Recognition of an HxlR-type helix-turn-helix protein by a minibinder

The target was an HTH hxlR-type domain-containing protein, a member of a family of winged helix-turn-helix DNA-binding proteins.

Target sequence: MKVQSDNTRSIEVCSESNNTRTKETCKKAANAIKDTLYVLGGKWKLPILMTLAAGPQRFGELQKALESITPKVLSKELRELELNEFITRTVHPTTPVTVEYSLTTYSKSLEKVLLELRDWGMAHRRRLKESSKARRAAAGKAAEAASR

Starting sequence of the 81-residue minibinder: MSKRERALKLIRRYIKRFEKEGSPEAKEKVKTYKYLEKYVKETPEDKLTKEEGKDFLYALFPGEDEDLEEFMDKFLDELSQ

Predicted starting complex, target first:
């Protein structure tokens, strides 16, 4: 009996009601992912949103929390998040003037997305560590066998 | 002339230019430059530095604008005297 490969099996994200996968539903799913990446893609946008989840922050506080981001990049990322209405920038007429960033109510719509990305990222990192450990163990055994 | 006075003179020159233009975009720029004027007036001398000013500029002027980069260079030069 020949075992068929499942390389052609679709990922469940293409399925809709009546559980039927079509090329059109897969295209719709792919286009939705492209829309998501258009607004949230890149190295910094999701980490910025996670940092602001703890409360409002000033520019310097954000830069410190994110560590290696430059001011020019941070400013650009914050402007894009503001234009997509994920954050609010507030200029306070204090003495001296201060600028503060905070999440919008609309940002709550991202909560499930952020949690799933976190969970998947943690699981992926664990898998990579296990794979690396297995490769080092195999390399050690090969080196030991060769040196006998 | 002190670095504070030179920085204020630069800011006020840009405010006057945008007030003369009068467009909706220029009116928004006037508001932003007036916040920068207030910052420079009120920030203690020992905190009115290139590094602090740079962070404030990036927070106050989000995004990318070639004219803004020229202003930023001139402004930060005045703070580093």

The site on the target combined a helical surface, bearing Phe59, Pro71, Lys72, Ser75 and Arg79, with two strands and their connecting loop, running from Arg89 to Tyr101. Helix 3 of the binder spanned the helical surface and the strands, while its helix 2 lay against the loop, which was rich in proline and threonine. All structures and effects on binding described here were computed, and only experiments could confirm them. Each design was made by mutating the baseline, the best binder up to that point, and was compared with it.

Design 1. The mutation Tyr58→Ala removed a ring from binder helix 3 that had rested against target Phe59, Pro71, Lys72 and Ser75. Computed binding went down, and the starting sequence remained the baseline. The binder could no longer be placed reliably on the target, which suggested that the ring had helped to anchor it.

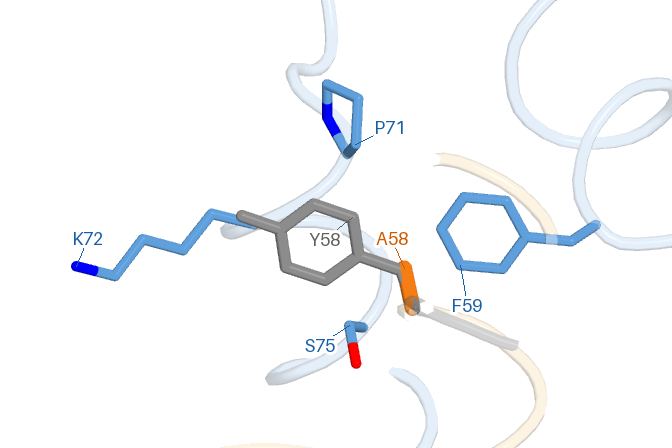
Tyr58→Ala, with the old side chain in gray, the new one in orange, and target Phe59, Pro71, Lys72 and Ser75 in blue. In every panel, a dashed line is a polar contact in that particular model; the text counts only contacts that most of the models share.

Design 2. In binder helix 2, Glu42→Phe replaced an acidic residue lying against target Thr95 and Pro96. The design ranked about level with the baseline and was not kept. The phenylalanine touched only Thr95, while binder Lys38 traded its packing on target Pro93 for a hydrogen bond to that residue's backbone, and binder Glu64 formed a salt bridge with target Lys72. These gains and losses may have cancelled out.

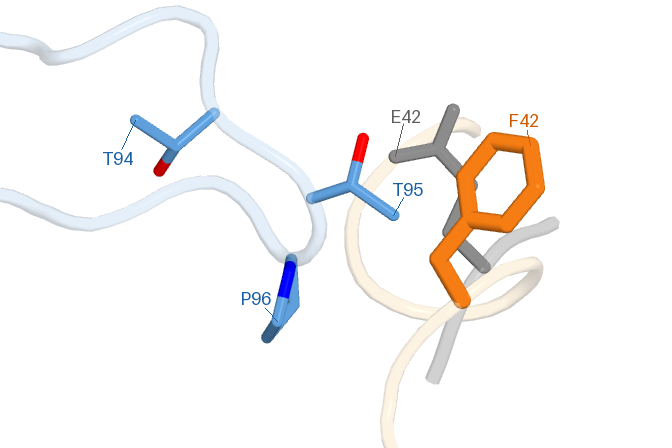
Glu42→Phe beside target Thr94, Thr95 and Pro96.

Design 3. Tyr58→Asn put a short amide in place of the binder ring that met target Phe59, Pro71, Lys72 and Ser75. The mutation was predicted to impair binding and was dropped. As with alanine, no dependable model of the complex emerged, so a polar group apparently could not stand in for the broad aromatic surface.

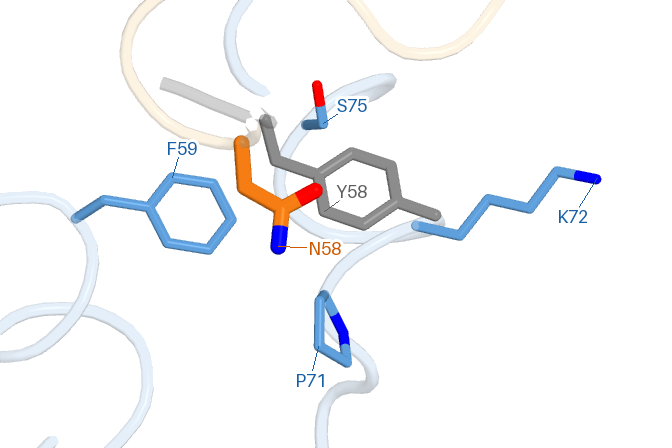
Tyr58→Asn with target Phe59, Pro71, Lys72 and Ser75.

Design 4. Ala59→Asp introduced a charge into binder helix 3, where the alanine had touched target Phe59 and Val99 and its backbone had hydrogen-bonded to target Arg89 and Tyr101. This design ranked far lower and was discarded. Its position on the target was uncertain. A carboxylate is costly to strip of water, and it probably suited neither the size nor the nonpolar character of the space around the methyl group.

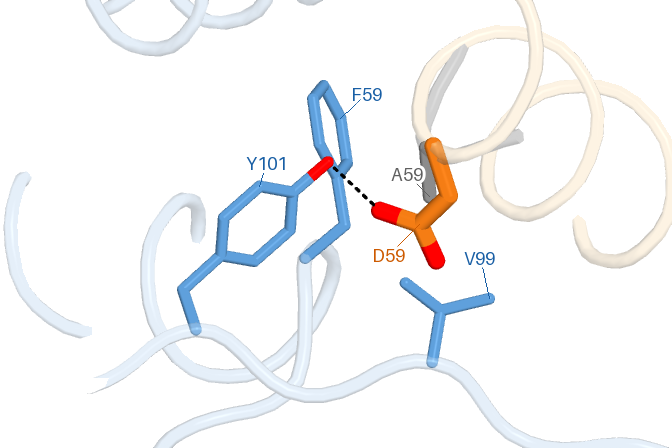
Ala59→Asp among target Phe59, Val99 and Tyr101.

Design 5. Asp55→Tyr changed a residue of binder helix 3 that had only grazed target Phe59, Gln63 and Pro71. The modelled interface improved, and this design became the baseline. The tyrosine lay against target Phe59, Gly60 and Gln63 and hydrogen-bonded to Gln63, while binder Lys54 reached target Pro71. Covering Phe59 with an uncharged side chain plausibly outweighed the loss of hydrogen bonds to target Ser75 and Tyr101 and of packing on target Arg79.

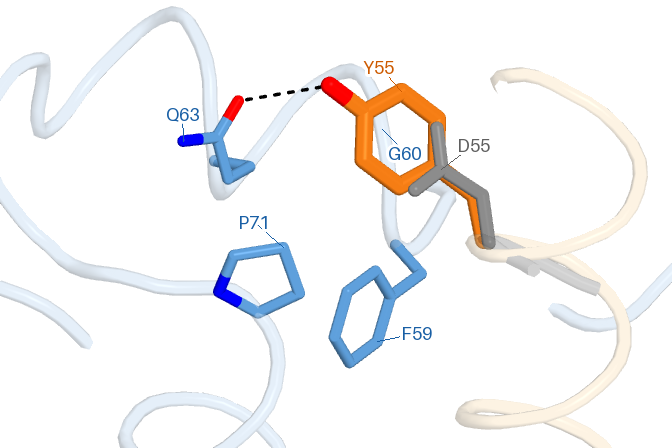
Asp55→Tyr with target Phe59, Gly60, Gln63 and Pro71.

Design 6. The neighbouring binder residue, in contact with target Val97 and Val99, received the mutation Phe56→His. Computed binding fell sharply, so the phenylalanine stayed. The histidine met target Pro96 instead of the valines, and binder Glu42 and Lys54 lost contact with target Pro96 and Pro71, respectively. The smaller, more polar ring was probably a poor partner for the valines, and new backbone hydrogen bonds to target Ser75 did not compensate.

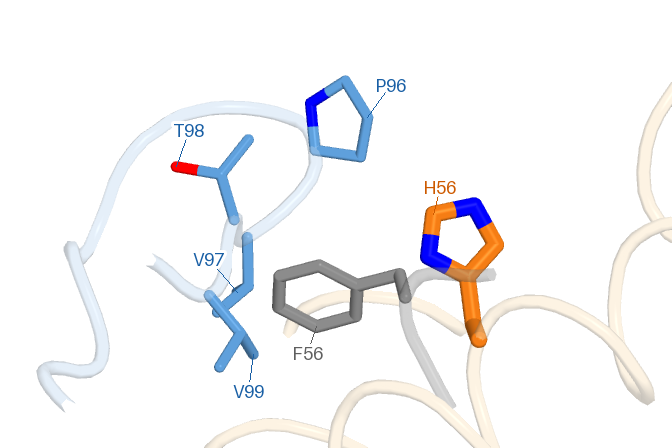
Phe56→His near target Pro96, Val97, Thr98 and Val99.

Design 7. Two binder mutations came together: Glu42→Lys, at the contact with target Thr95 and Pro96, and Glu69→Gln, at a helix 4 position that brushed target Lys72. The result was a poorer predicted binder, and neither was retained. The lysine preserved both loop contacts, whereas the glutamine had no persistent partner. Making the binder more positive may have been unfavorable near the site's lysine and arginines, but the two effects could not be separated.

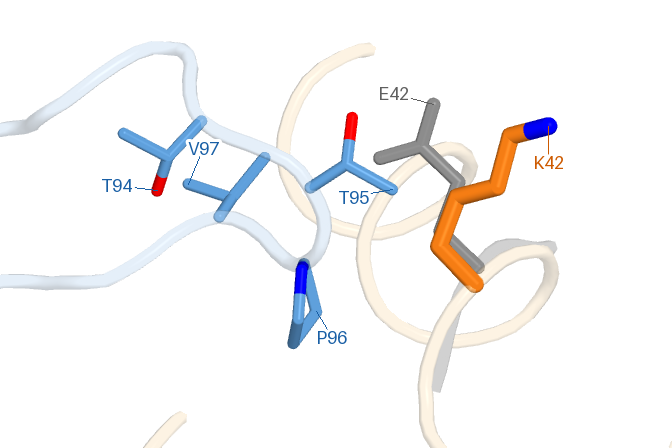
Glu42→Lys beside target Thr94, Thr95, Pro96 and Val97.

Design 8. Gly63→Glu added a side chain to the binder loop after helix 3, where glycine had made only glancing contact with target Arg79. Computed binding was essentially unchanged, and the baseline stood. The glutamate did lie against Arg79 and form a salt bridge with it. Its benefit may have been spent on displacing water and restricting a flexible loop.

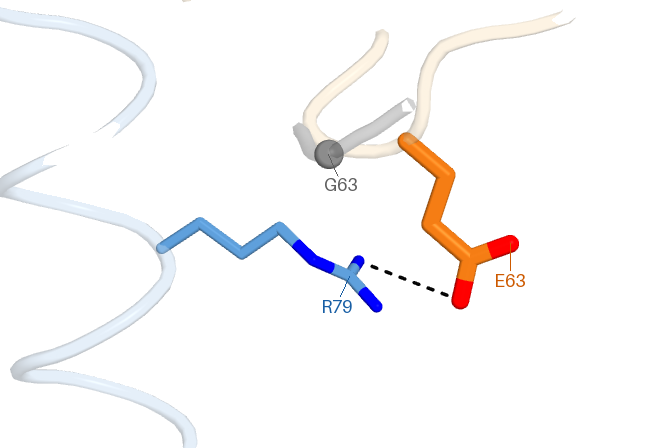
Gly63→Glu with target Arg79.

Design 9. Tyr55→Val shortened the binder side chain that covered target Phe59, Gly60 and Gln63 and hydrogen-bonded to the last of these. The design ranked about the same, and tyrosine was kept. Valine touched only Phe59, while elsewhere hydrogen bonds appeared to target Thr95 and Ser75 and some packing on target Pro71 and Arg89 disappeared. The tie suggested that nonpolar contact with Phe59, or simply the absence of aspartate, mattered more than the bond to Gln63.

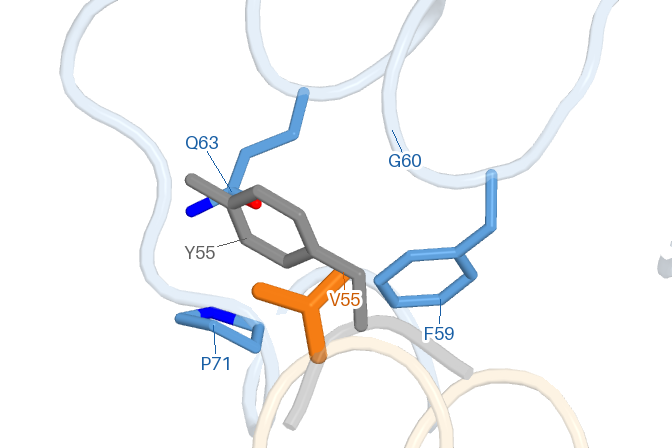
Tyr55→Val near target Phe59, Gly60, Gln63 and Pro71.

Design 10. Tyr58→Trp enlarged the binder ring seated among target Phe59, Pro71, Lys72 and Ser75. The modelled interface deteriorated markedly, and the mutation was rejected. Tryptophan reached the same residues, although binder Lys54 lost its contact with target Pro71. The contacts hardly explained so large a fall; the bulkier indole may have disturbed the seating of helix 3.

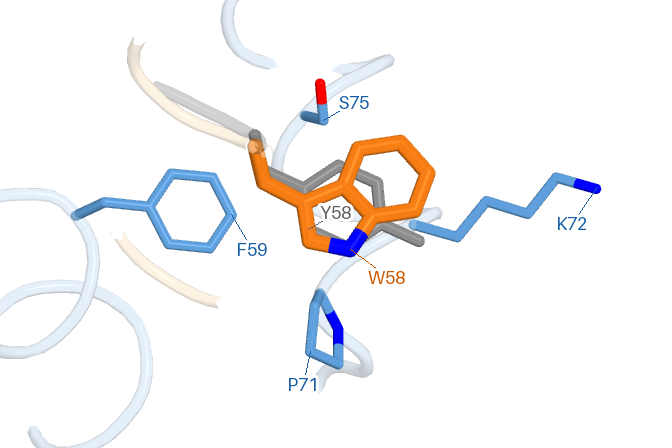
Tyr58→Trp among target Phe59, Pro71, Lys72 and Ser75.

Design 11. Leu60→Trp and Gly63→Tyr placed aromatic residues at the end of binder helix 3 and in the following loop. The leucine had contacted target Val91, and the glycine had scarcely reached target Arg79. Together they were predicted to impair binding severely and were abandoned. No reliable bound arrangement was found. Crowding was a likely cause, though either mutation or both could have been responsible.

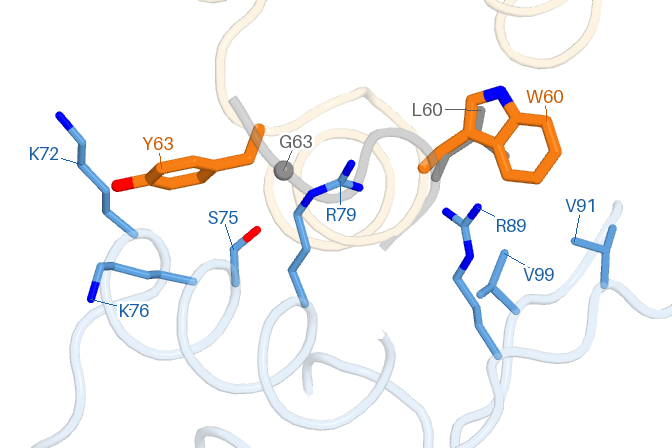
Leu60→Trp and Gly63→Tyr with target Lys72, Ser75, Lys76, Arg79, Arg89, Val91 and Val99.

Design 12. Phe56→Tyr added a hydroxyl to the binder ring facing target Val97 and Val99. This design ranked lower and was set aside. Tyrosine held on to Val97 but not Val99, and binder Lys38 and Glu42 lost packing on the target loop, although backbone hydrogen bonds formed to target Ser75. Taken with the histidine result, this suggested that the valine patch favored a wholly nonpolar ring.

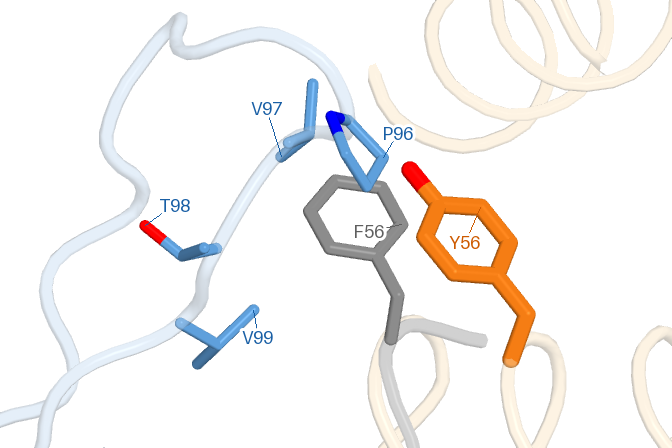
Phe56→Tyr beside target Pro96, Val97, Thr98 and Val99.

Design 13. Tyr58→Asn was tried again, now in the binder carrying Tyr55, where the old ring still met target Phe59, Pro71, Lys72 and Ser75. Computed binding went down, leaving the baseline unchanged. This time the complex could be modelled, and asparagine reached only Phe59. It appeared too small to span the surface that tyrosine had covered.

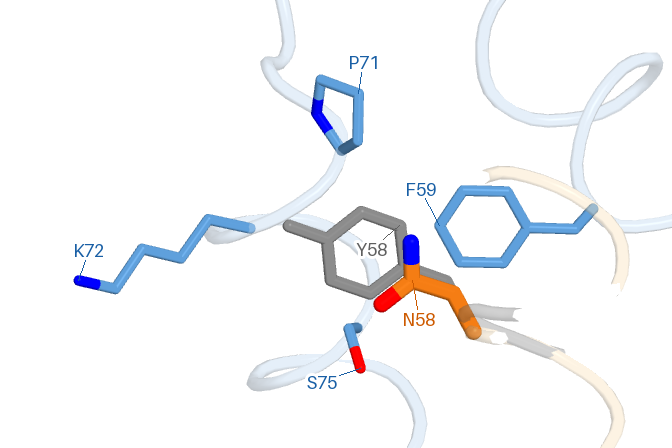
Tyr58→Asn near target Phe59, Pro71, Lys72 and Ser75.

Design 14. In binder helix 2, Tyr35→Leu replaced a ring that lay against target Val91 and Val97. The mutation was predicted to improve binding and was carried forward. Leucine contacted only Val91, and binder Lys38 lost its packing on target Pro93, so the contacts did not account for the gain. A compact aliphatic side chain may simply have fitted more easily beside the target strand.

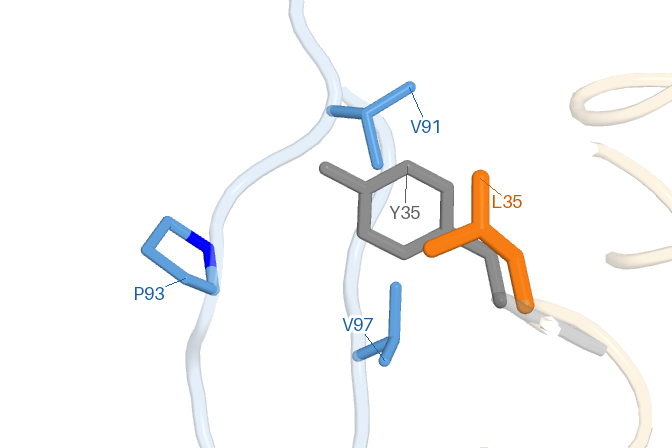
Tyr35→Leu with target Val91, Pro93 and Val97.

Design 15. Tyr39→Trp in binder helix 2 was combined with Pro62→Ala in the loop after helix 3. The tyrosine had lightly brushed target Pro96 and Val97, and the proline had rested on target Arg89. The pair made a better predicted binder, which became the baseline. Tryptophan packed against Pro96 and Val97, alanine preserved the Arg89 contact, and the backbone of binder Leu60 gained a hydrogen bond to Arg89. Binder Glu69 lost a salt bridge to target Lys72. Fuller coverage of the target loop or a less constrained binder backbone could have helped, but neither mutation was tested alone.

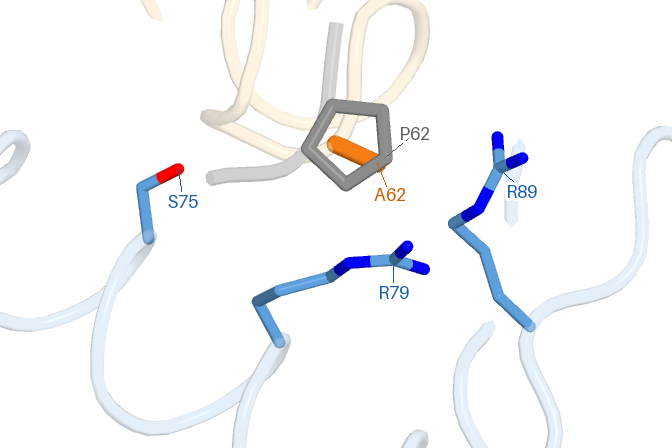
Pro62→Ala beside target Ser75, Arg79 and Arg89.

Design 16. Glu64→Tyr altered a binder loop residue that had no lasting contact with the target. The modelled interface deteriorated, and glutamate was retained. The tyrosine only skimmed target Arg79, so the mutation probably gave up a negative charge near a basic surface for very little packing.

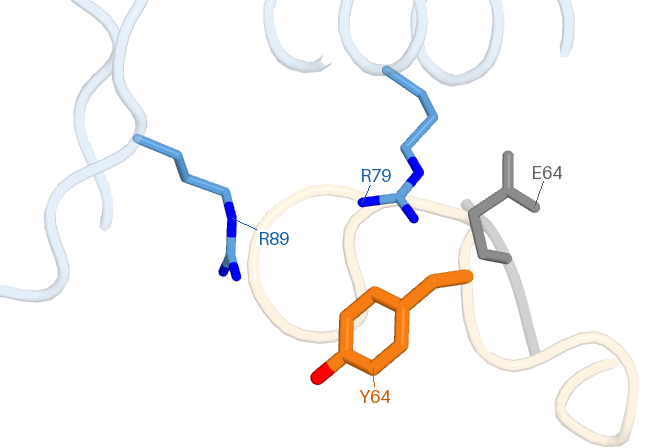
Glu64→Tyr with target Arg79 and Arg89.

The best overall was design 15, which carried Tyr35→Leu, Tyr39→Trp, Asp55→Tyr and Pro62→Ala. It ranked far higher than the starting binder, and its interface was predicted with confidence.

Final sequence: MSKRERALKLIRRYIKRFEKEGSPEAKEKVKTYKLLEKWVKETPEDKLTKEEGKYFLYALFAGEDEDLEEFMDKFLDELSQ

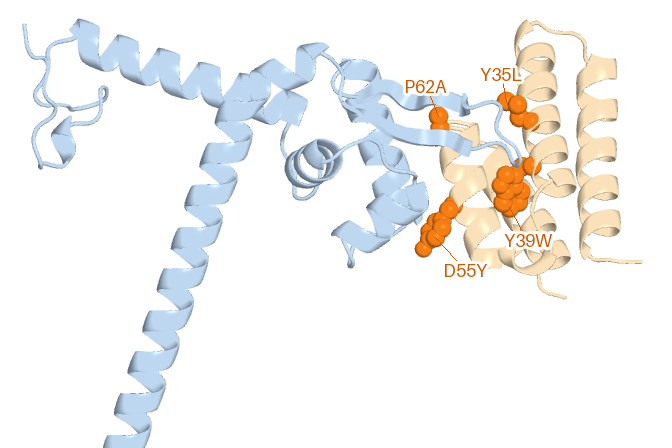
The whole final complex, with the target in pale blue, the binder in pale orange and the side chains that differed from the start as orange spheres.

For this target, the predictions favored a closely fitted, largely nonpolar face on binder helix 3. Position 58 did best as tyrosine, spanning target Phe59, Pro71, Lys72 and Ser75; both smaller and larger replacements ranked lower. Binder position 56 favored phenylalanine against target Val97, and position 59 favored a small, uncharged alanine beside target Phe59, Val99 and Tyr101. At binder position 55, tyrosine and valine served about equally in covering target Phe59. The backbones of binder Ala59 and Leu60 supplied hydrogen bonds to target Arg89.

On binder helix 2, the predictions favored Leu35 against target Val91, and Trp39 against target Pro96 and Val97 when accompanied by binder Ala62. They disfavored polar rings at binder position 56, aspartate at 59, tyrosine at 64, paired bulky aromatics at 60 and 63, and lysine at 42 combined with glutamine at 69. An added salt bridge to target Arg79 brought no predicted gain, which suggested that the shape and nonpolar fit of the central side chains counted for more than extra ion pairs at the edge.